Shaping a minibinder for precorrin-2 dehydrogenase

The surface this binder covers on precorrin-2 dehydrogenase from Eubacteriales runs from two helices near the start of the chain, across a stretch of strand and loop, to a long helix near the end. It mixes charged side chains, hydrophobic patches and exposed backbone.

The target sequence is: MGAYFPIFINMEGKQVQVFGGGTIAGRRISVLLEFGARICVTAPEISEDLKELAEREANLTLEYRTFRPGELQEADMVLAATDDKNVNDMIYRECRHKGILVNVASDKEKCDFYFPGIAREGEITVGITAGGVNHRKAAQVTADIQKLLKSQEGEDL

The starting design, an 84-residue minibinder, is: MKLFINPKINEFNRKIAEKAYEKYREQFGDDDRYDMVVDSVAFAGGLWEVVSARLVRKSTGEEKELLLAIRIDDEGNVELKKLN

Structure prediction before any mutation:
């Protein structure tokens, strides 16, 4: 219950290695880019949405290949979101061995961090998690918080 | 009903807003008295996104808040729920 401490991390300049080029990876990449992360996506096949995003985002690069055991050296964070759970497990084990923070998108028990629901307005950012167990409730709370923040829009200090 | 999207929304989130608009019209009808204005798309965990929008009555400019939860799976199936 209290294993996941809510902190704000400065993502500008952080190197994030993403393995997987599908919808799950794309959504998380889009979020990380809003916070200034440098992202390398490694996948043998990459969705058209991600290719289009990479054309417009200098912080996003693509490599068309599979994970190579031993390659993780300079990553600050890793997202394992391939469709092959054996590959995801190899990535997880290497991150654990090397002390690299890892999120396995399909396995909440193999995540050093979660991607929270995010409500933003102006200078305020709120992160919302239900500990990986109730995404629908997290979505409802995220919406409620976004509504609350928007009701403050236009008020001067 | 026409769709207007905040130009500051990135291209990935713009595609999510477009799918929410299409699914909304399918589920709740295409009421030509209103336009939809999408203000933001927020990641909500798992496969869920929250689309914050307004329905704007064309004749008066009256606005109604519209909050949508959308889930898009890897096969492209869309689930949409109206939160308000």
């Amino acid at each position: 219950m209290g294993a996941y401490f809510p902190i704000f991390i400065n993502m500008e300049g952080k190197q994030v290695q993403v393995f997987g080029g599908g919808t799950i990876a794309g959504r998380r990449i889009s979020v990380l880019l809003e916070f200034g992360a440098r992202i390398c996506v490694t996948a043998p096949e990459i969705s058209e949405d991600l290719k289009e995003l990479a054309e417009r985002e200098a912080n996003l690069t693509l490599e068309y290949r599979t994970f190579r055991p031993g390659e993780l050296q300079e990553a600050d964070m890793v997202l394992a979101a391939t469709d092959d759970k054996n590959v995801n497990d190899m990535i997880y084990r290497e991150c654990r061995h090397k002390g690299i923070l890892v999120n396995v998108a399909s396995d909440k028990e193999k995540c050093d961090f979660y991607f929270p629901g995010i409500a933003r307005e102006g200078e305020i950012t709120v992160g919302i998690t239900a500990g990986g167990v109730n995404h629908r409730k997290a979505a409802q709370v995220t919406a409620d918080i976004q509504k609350l923040l928007k009701s403050q829009e236009g008020e001067d200090l | 009903m026409k769709l207007f999207i905040n130009p500051k929304i990135n291209e990935f989130n713009r595609k999510i807003a477009e799918k929410a608009y299409e699914k909304y019209r399918e589920q709740f009808g295409d009421d030509d008295r209103y336009d939809m204005v999408v203000d933001s798309v927020a990641f909500a965990g798992g496969l869920w996104e929250v689309v914050s929008a307004r329905l704007v009555r064309k004749s008066t400019g009256e606005e109604k808040e519209l909050l949508l939860a959308i889930r898009i799976d890897d096969e492209g199936n869309v689930e949409l729920k109206k939160l308000n």

Every structure here is a computed model, and every binding outcome is predicted from those models rather than measured. Each mutant is built on the baseline, the best design so far, and compared with it. Substitutions always refer to the binder.

We begin with E11Q in the first helix, A44V in the second strand and E49A in the third. Together they diminish predicted binding. Neither this mutant nor the starting design can be placed reliably on the target, so contacts cannot explain the loss. The starting design remains the baseline.

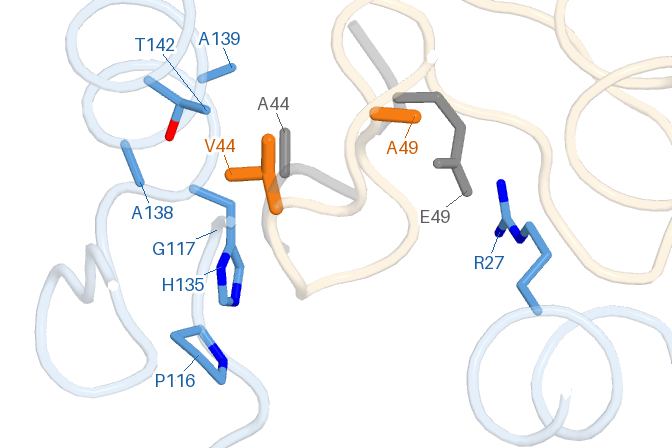
A44V and E49A, with old side chains in gray, new ones in orange and target residues including R27, P116 and A139 in blue. Each close-up shows one of several predicted models, with close polar atoms joined by dashes; the description keeps to bonds found in a majority of the models.

On its own, E49D seems to help predicted binding. The binder now takes up a definite position, with its D49 forming a salt bridge to target R27. Aspartate has the charge of glutamate on a side chain one carbon shorter, which may hold it at a better distance from the arginine. E49D is carried forward.

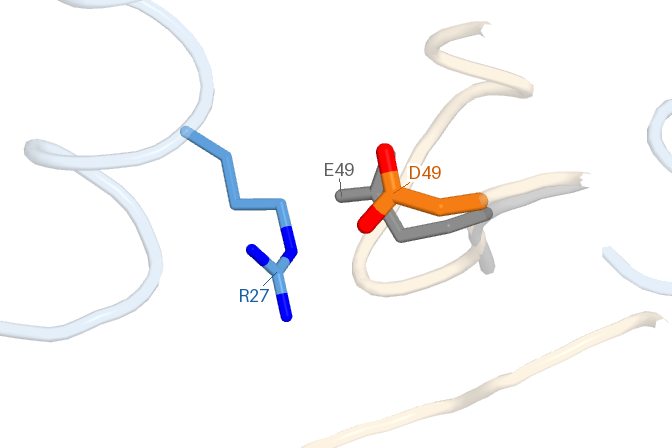
E49D beside target R27.

If F43Y is made in the second strand, binding is expected to be comparable. Either ring rests against target R27, V31, F115 and P116, while the backbone hydrogen bonds to that of target I118. Tyrosine adds a hydrogen bond to target R28, but binder E11 and D39 lose their salt bridges to target R56 and K150, perhaps cancelling the benefit. The baseline keeps F43.

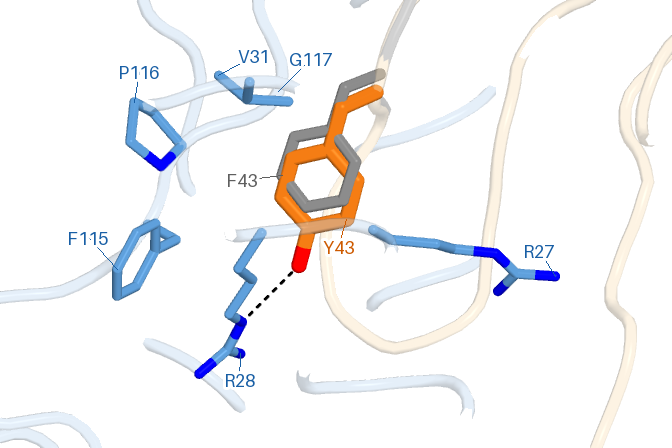
F43Y among target R27, R28, V31, F115 and P116.

For the mutant combining F12K, A42I and S52G, the predicted result is a loss relative to the baseline. Binder F12 lies against target G26, R27 and S30 in the baseline, whereas A42 and S52 only graze the target. A lysine near target R27 could be repelled, but the mutant has no dependable placement in which to check this, and it is dropped.

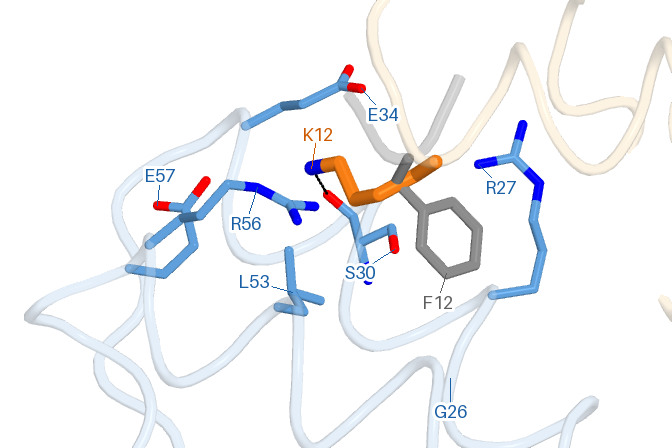
F12K with target residues including G26, R27, S30 and L53.

Modelling places K15E, I16Y and F43L together below the baseline. All three alter existing contacts: binder K15 pairs with target D49 and E52, I16 leans on target R27, and F43 covers the patch around target V31 and F115. Reversing a charge beside acidic residues is a plausible cost, though the mutant's position is too uncertain to separate the effects. None is kept.

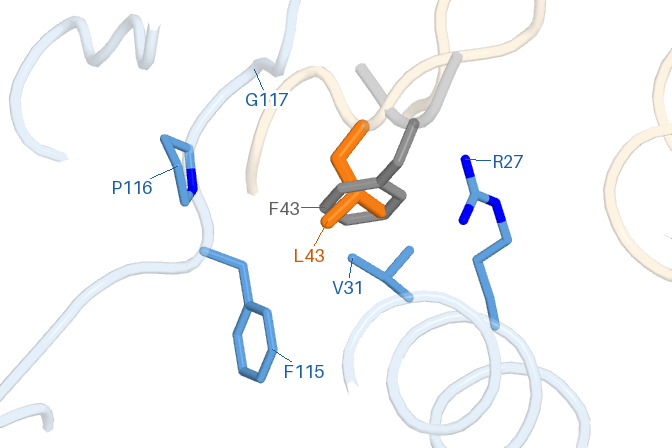
F43L near target R27, V31, F115 and P116.

Bearing F43Y and L47D, the binder is predicted to bind far more strongly. In the third strand, L47 touches target T23 and I24, while D47 stays against I24 and adds a salt bridge to target R28. Elsewhere, binder N13 gains a hydrogen bond to target R27. Since F43Y alone is neutral, the gain probably comes from the new acid, by itself or in concert with the tyrosine. Both join the baseline.

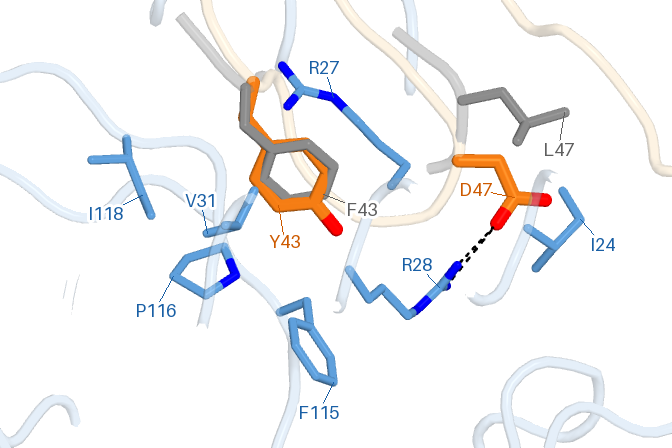
F43Y and L47D with target I24, R27, R28, V31 and F115.

Next come A44S, V50I and D74T, which sharply diminish predicted binding. In the baseline, A44 meets target A139, V50 meets target T142 and A143, and the loop residue D74 hydrogen bonds to the backbone of target T23 and I24. Added polarity, added bulk or the missing acid could each matter, but the mutant settles into no clear arrangement. The baseline stands.

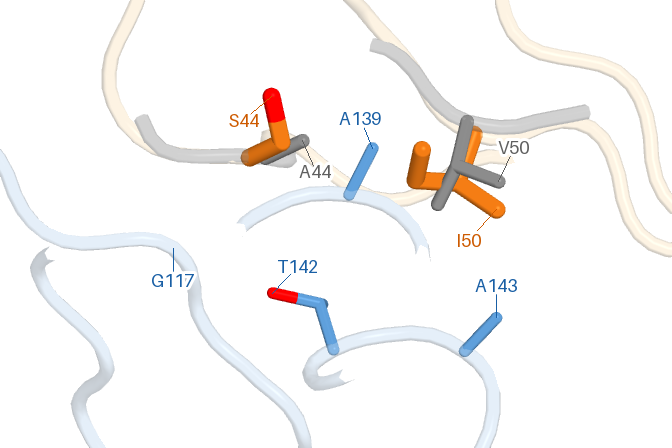
A44S and V50I with target G117, A139, T142 and A143.

The loop pair G45P and D74E seems to hurt binding in the model. Proline sits against target G117, I128 and A138, where glycine made only glancing contacts, and E74 preserves the hydrogen bonds of D74. However, binder G46 and K82 lose backbone hydrogen bonds to target F115 and R136. A stiffened loop might be responsible, though neither substitution is tested alone. The pair is set aside.

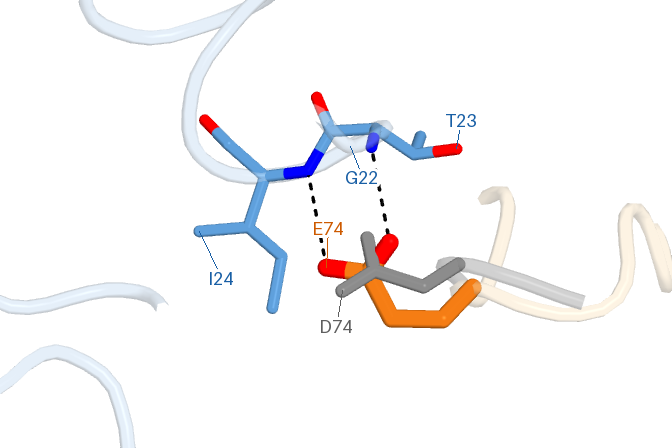
D74E beside target G22, T23 and I24.

If V50A, S52N and D74E are made together, binding is expected to be better. In the third strand, alanine still reaches target T142 and A143, and N52 turns a faint contact with A143 into a hydrogen bond to its backbone. Binder E74 again holds the backbone of target T23 and I24, at the start of a helix, where free amide groups welcome an acid. The credit cannot be divided, and all three are carried forward.

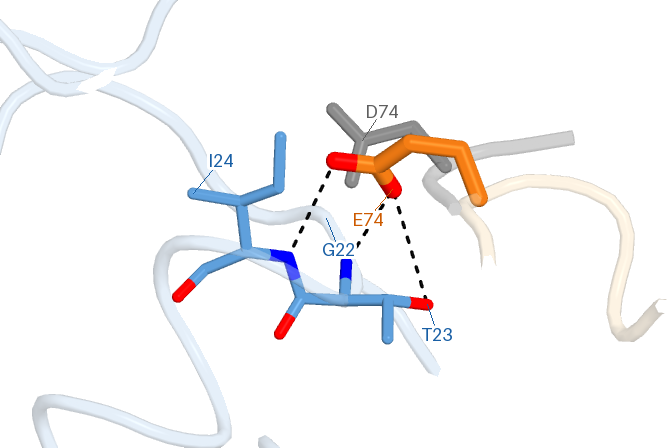
D74E with target G22, T23 and I24.

For D49Q, the computed result is a large loss relative to the baseline. Glutamine still lies against target R27 but cannot form a salt bridge, and the bridge from binder D47 to target R28 disappears too. This single substitution suggests that the short acid supports the pairing with both arginines, and the binder keeps D49.

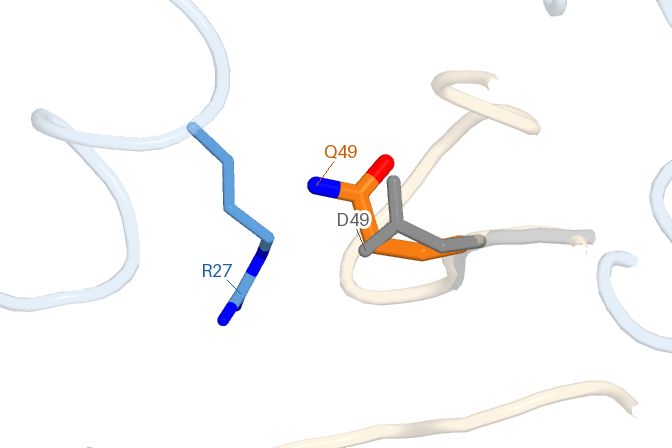
D49Q beside target R27.

Prediction puts N13R, I16M and D49N far below the baseline. R13 trades a hydrogen bond with target R27 for a salt bridge with target E34, and M16 loses steady contact with R27. Asparagine is about the size of aspartate, yet the salt bridges to target R27 and R28 again vanish. That fits a need for charge as well as length at binder position 49, although the helix substitutions may contribute. The mutant is discarded.

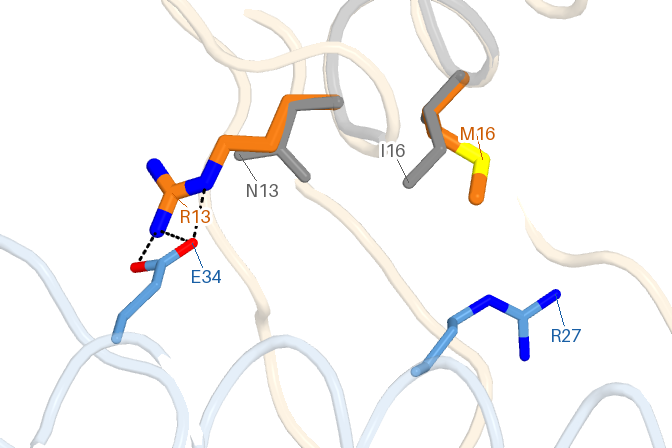
N13R and I16M with target R27 and E34.

With K15E, D49R and L83V, the binder is predicted to bind far less strongly. No trustworthy complex emerges, but the old contacts suggest repulsion: E15 would face target D49 and E52, and R49 would face target R27. Valine also shortens a loop side chain that touches target Q140. The baseline is unchanged.

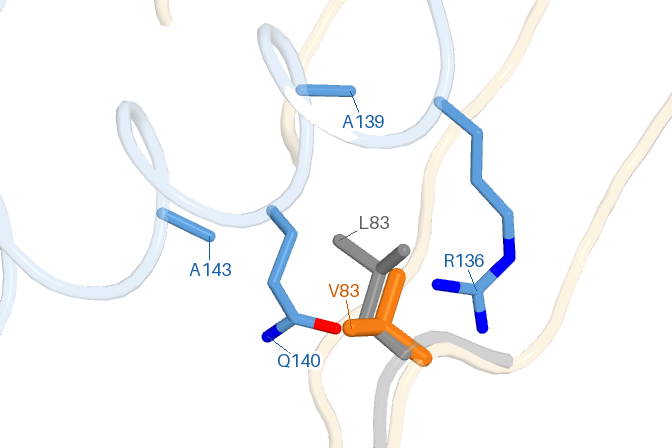
L83V, laid onto the earlier design's position, with target R136, A139, Q140 and A143.

Now consider F12D and D73S, which diminish predicted binding. D12 gains a salt bridge to target R56 but gives up the ring's contacts with target R27, S30 and L53. Binder position 73 only brushes target T23 either way, so the missing aromatic surface is the likelier cause. Neither substitution is kept.

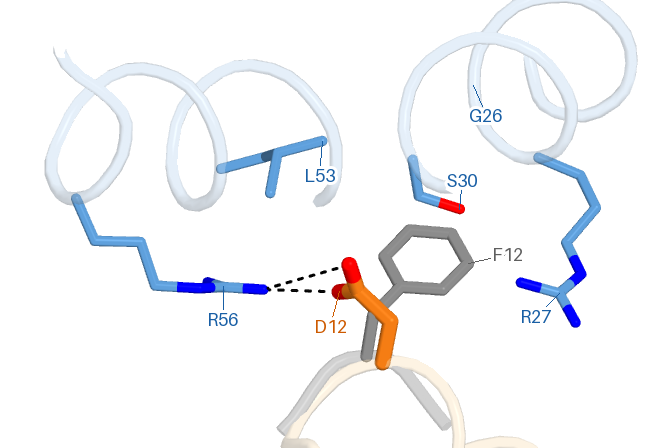
F12D among target G26, R27, S30, L53 and R56.

Taken together, E11D, D47Q and L83Y appear to hurt modelled binding. The shorter D11 scarcely reaches target R56, and Q47 rests on target I24 with no salt bridge to R28. New hydrogen bonds, from Y83 to the backbone of target R136 and from Y43 to target R28, apparently do not compensate. The baseline holds.

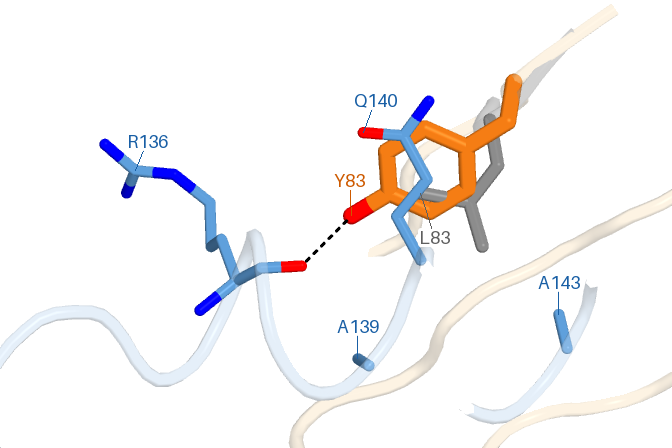
L83Y near target R136, A139, Q140 and A143.

If K15V, Y43M and D47Q are made, binding is expected to be poorer. Valine loses the salt bridges to target D49 and E52, and Q47 again loses the one to target R28. Methionine retains the backbone bond to target I118 but leaves R27 and P116. Any of these losses could matter, and the mutant is dropped.

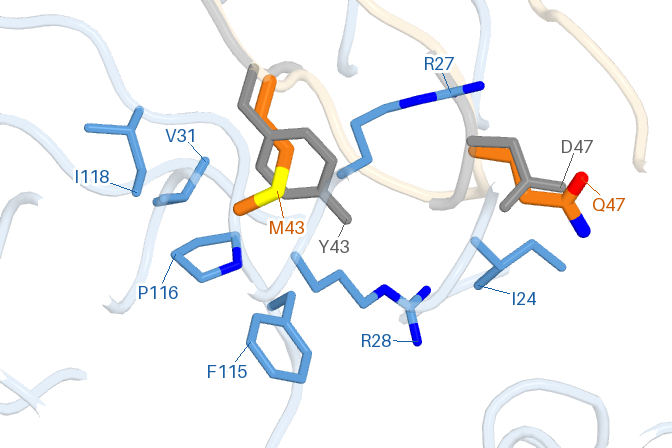
Y43M and D47Q with target I24, R28, V31, F115 and I118.

For D39S in the second strand, the computed result is parity with the baseline. Neither side chain makes lasting contact with the target, which probably explains why this acid is dispensable. The baseline retains D39.

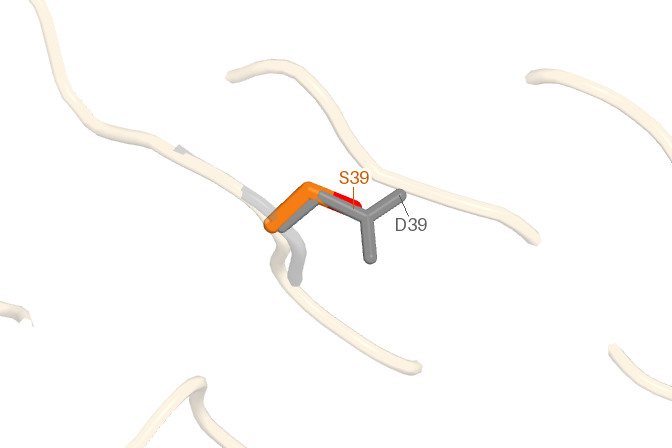
D39S, with no target residue close enough to be drawn.

Modelling ranks F12W, G45D and W48Q above the baseline. The larger ring of W12 keeps target R27, S30 and L53 and extends to target G26, D49 and L50. Where glycine only skimmed the surface, D45 hydrogen bonds to target T129 and the backbone of A130, G131 and G132. Q48 stays against target H135 and adds a hydrogen bond to its backbone. Each could contribute, and all three enter the baseline.

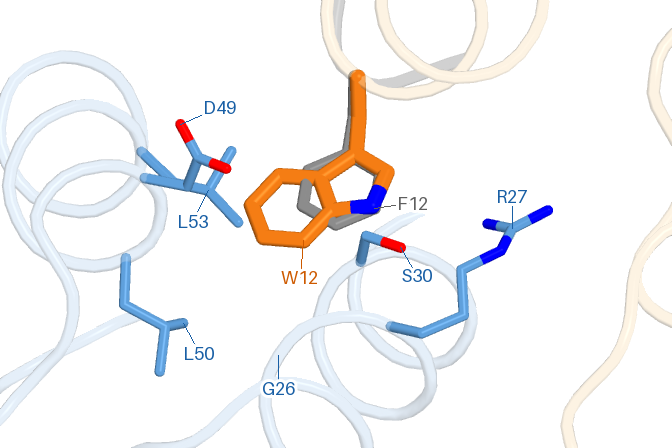
F12W among target G26, R27, S30, D49, L50 and L53.

Bearing E11Q, the binder is predicted to bind with about the same strength. The salt bridge to target R56 becomes a hydrogen bond while the side chains stay in contact, so a neutral partner seems sufficient here. The baseline keeps E11.

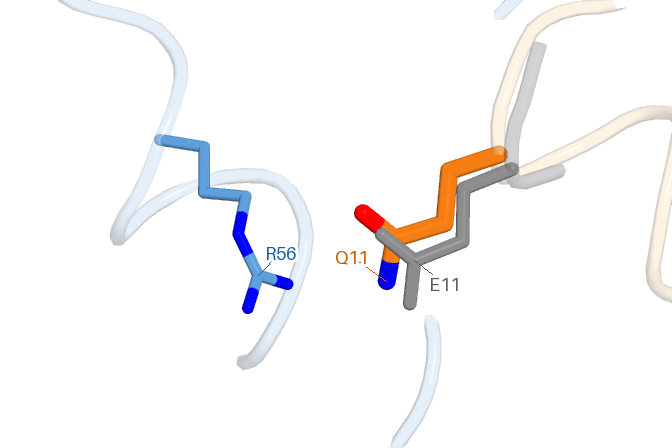
E11Q beside target R56.

The best design overall carries F12W, F43Y, G45D, L47D, W48Q, E49D, V50A, S52N and D74E. Its interface is modelled with confidence, and its predicted binding is far better than that of the start.

Its sequence is: MKLFINPKINEWNRKIAEKAYEKYREQFGDDDRYDMVVDSVAYADGDQDAVNARLVRKSTGEEKELLLAIRIDEEGNVELKKLN

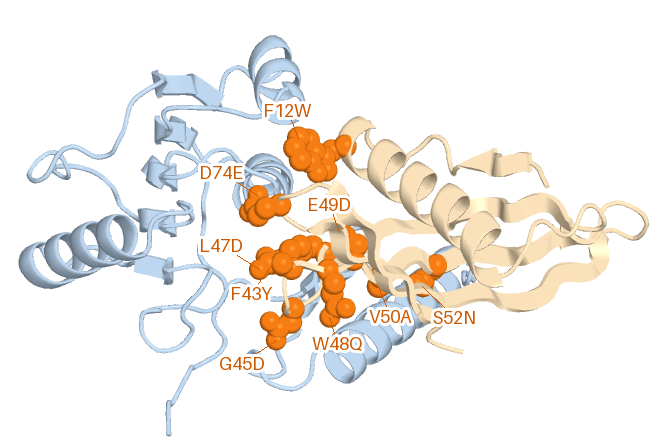
The final complex, with the target in pale blue, the binder in pale orange and side chains that differ from the start as orange spheres.

Above all, the predictions favor short acids facing this target's neighboring arginines: binder D49 for target R27 and binder D47 for target R28. Around them, they favor an aromatic ring at position 43 over target V31, F115 and P116, a large aromatic at 12 between the target's early helices, and a lysine at 15 facing target D49 and E52.

The favored designs also engage exposed target backbone, through acids at binder positions 45 and 74 and amides at 48 and 52, and set alanines at 44 and 50 against the long helix. Apart from position 49, these preferences rest largely on combined substitutions and are less certain. Positions 11 and 39 tolerate the neutral polar replacements tried singly. The predictions argue against neutralizing 47 or 49, lengthening the acid at 49, reversing the charge at 15 or 49, and giving up the rings at 12 and 43.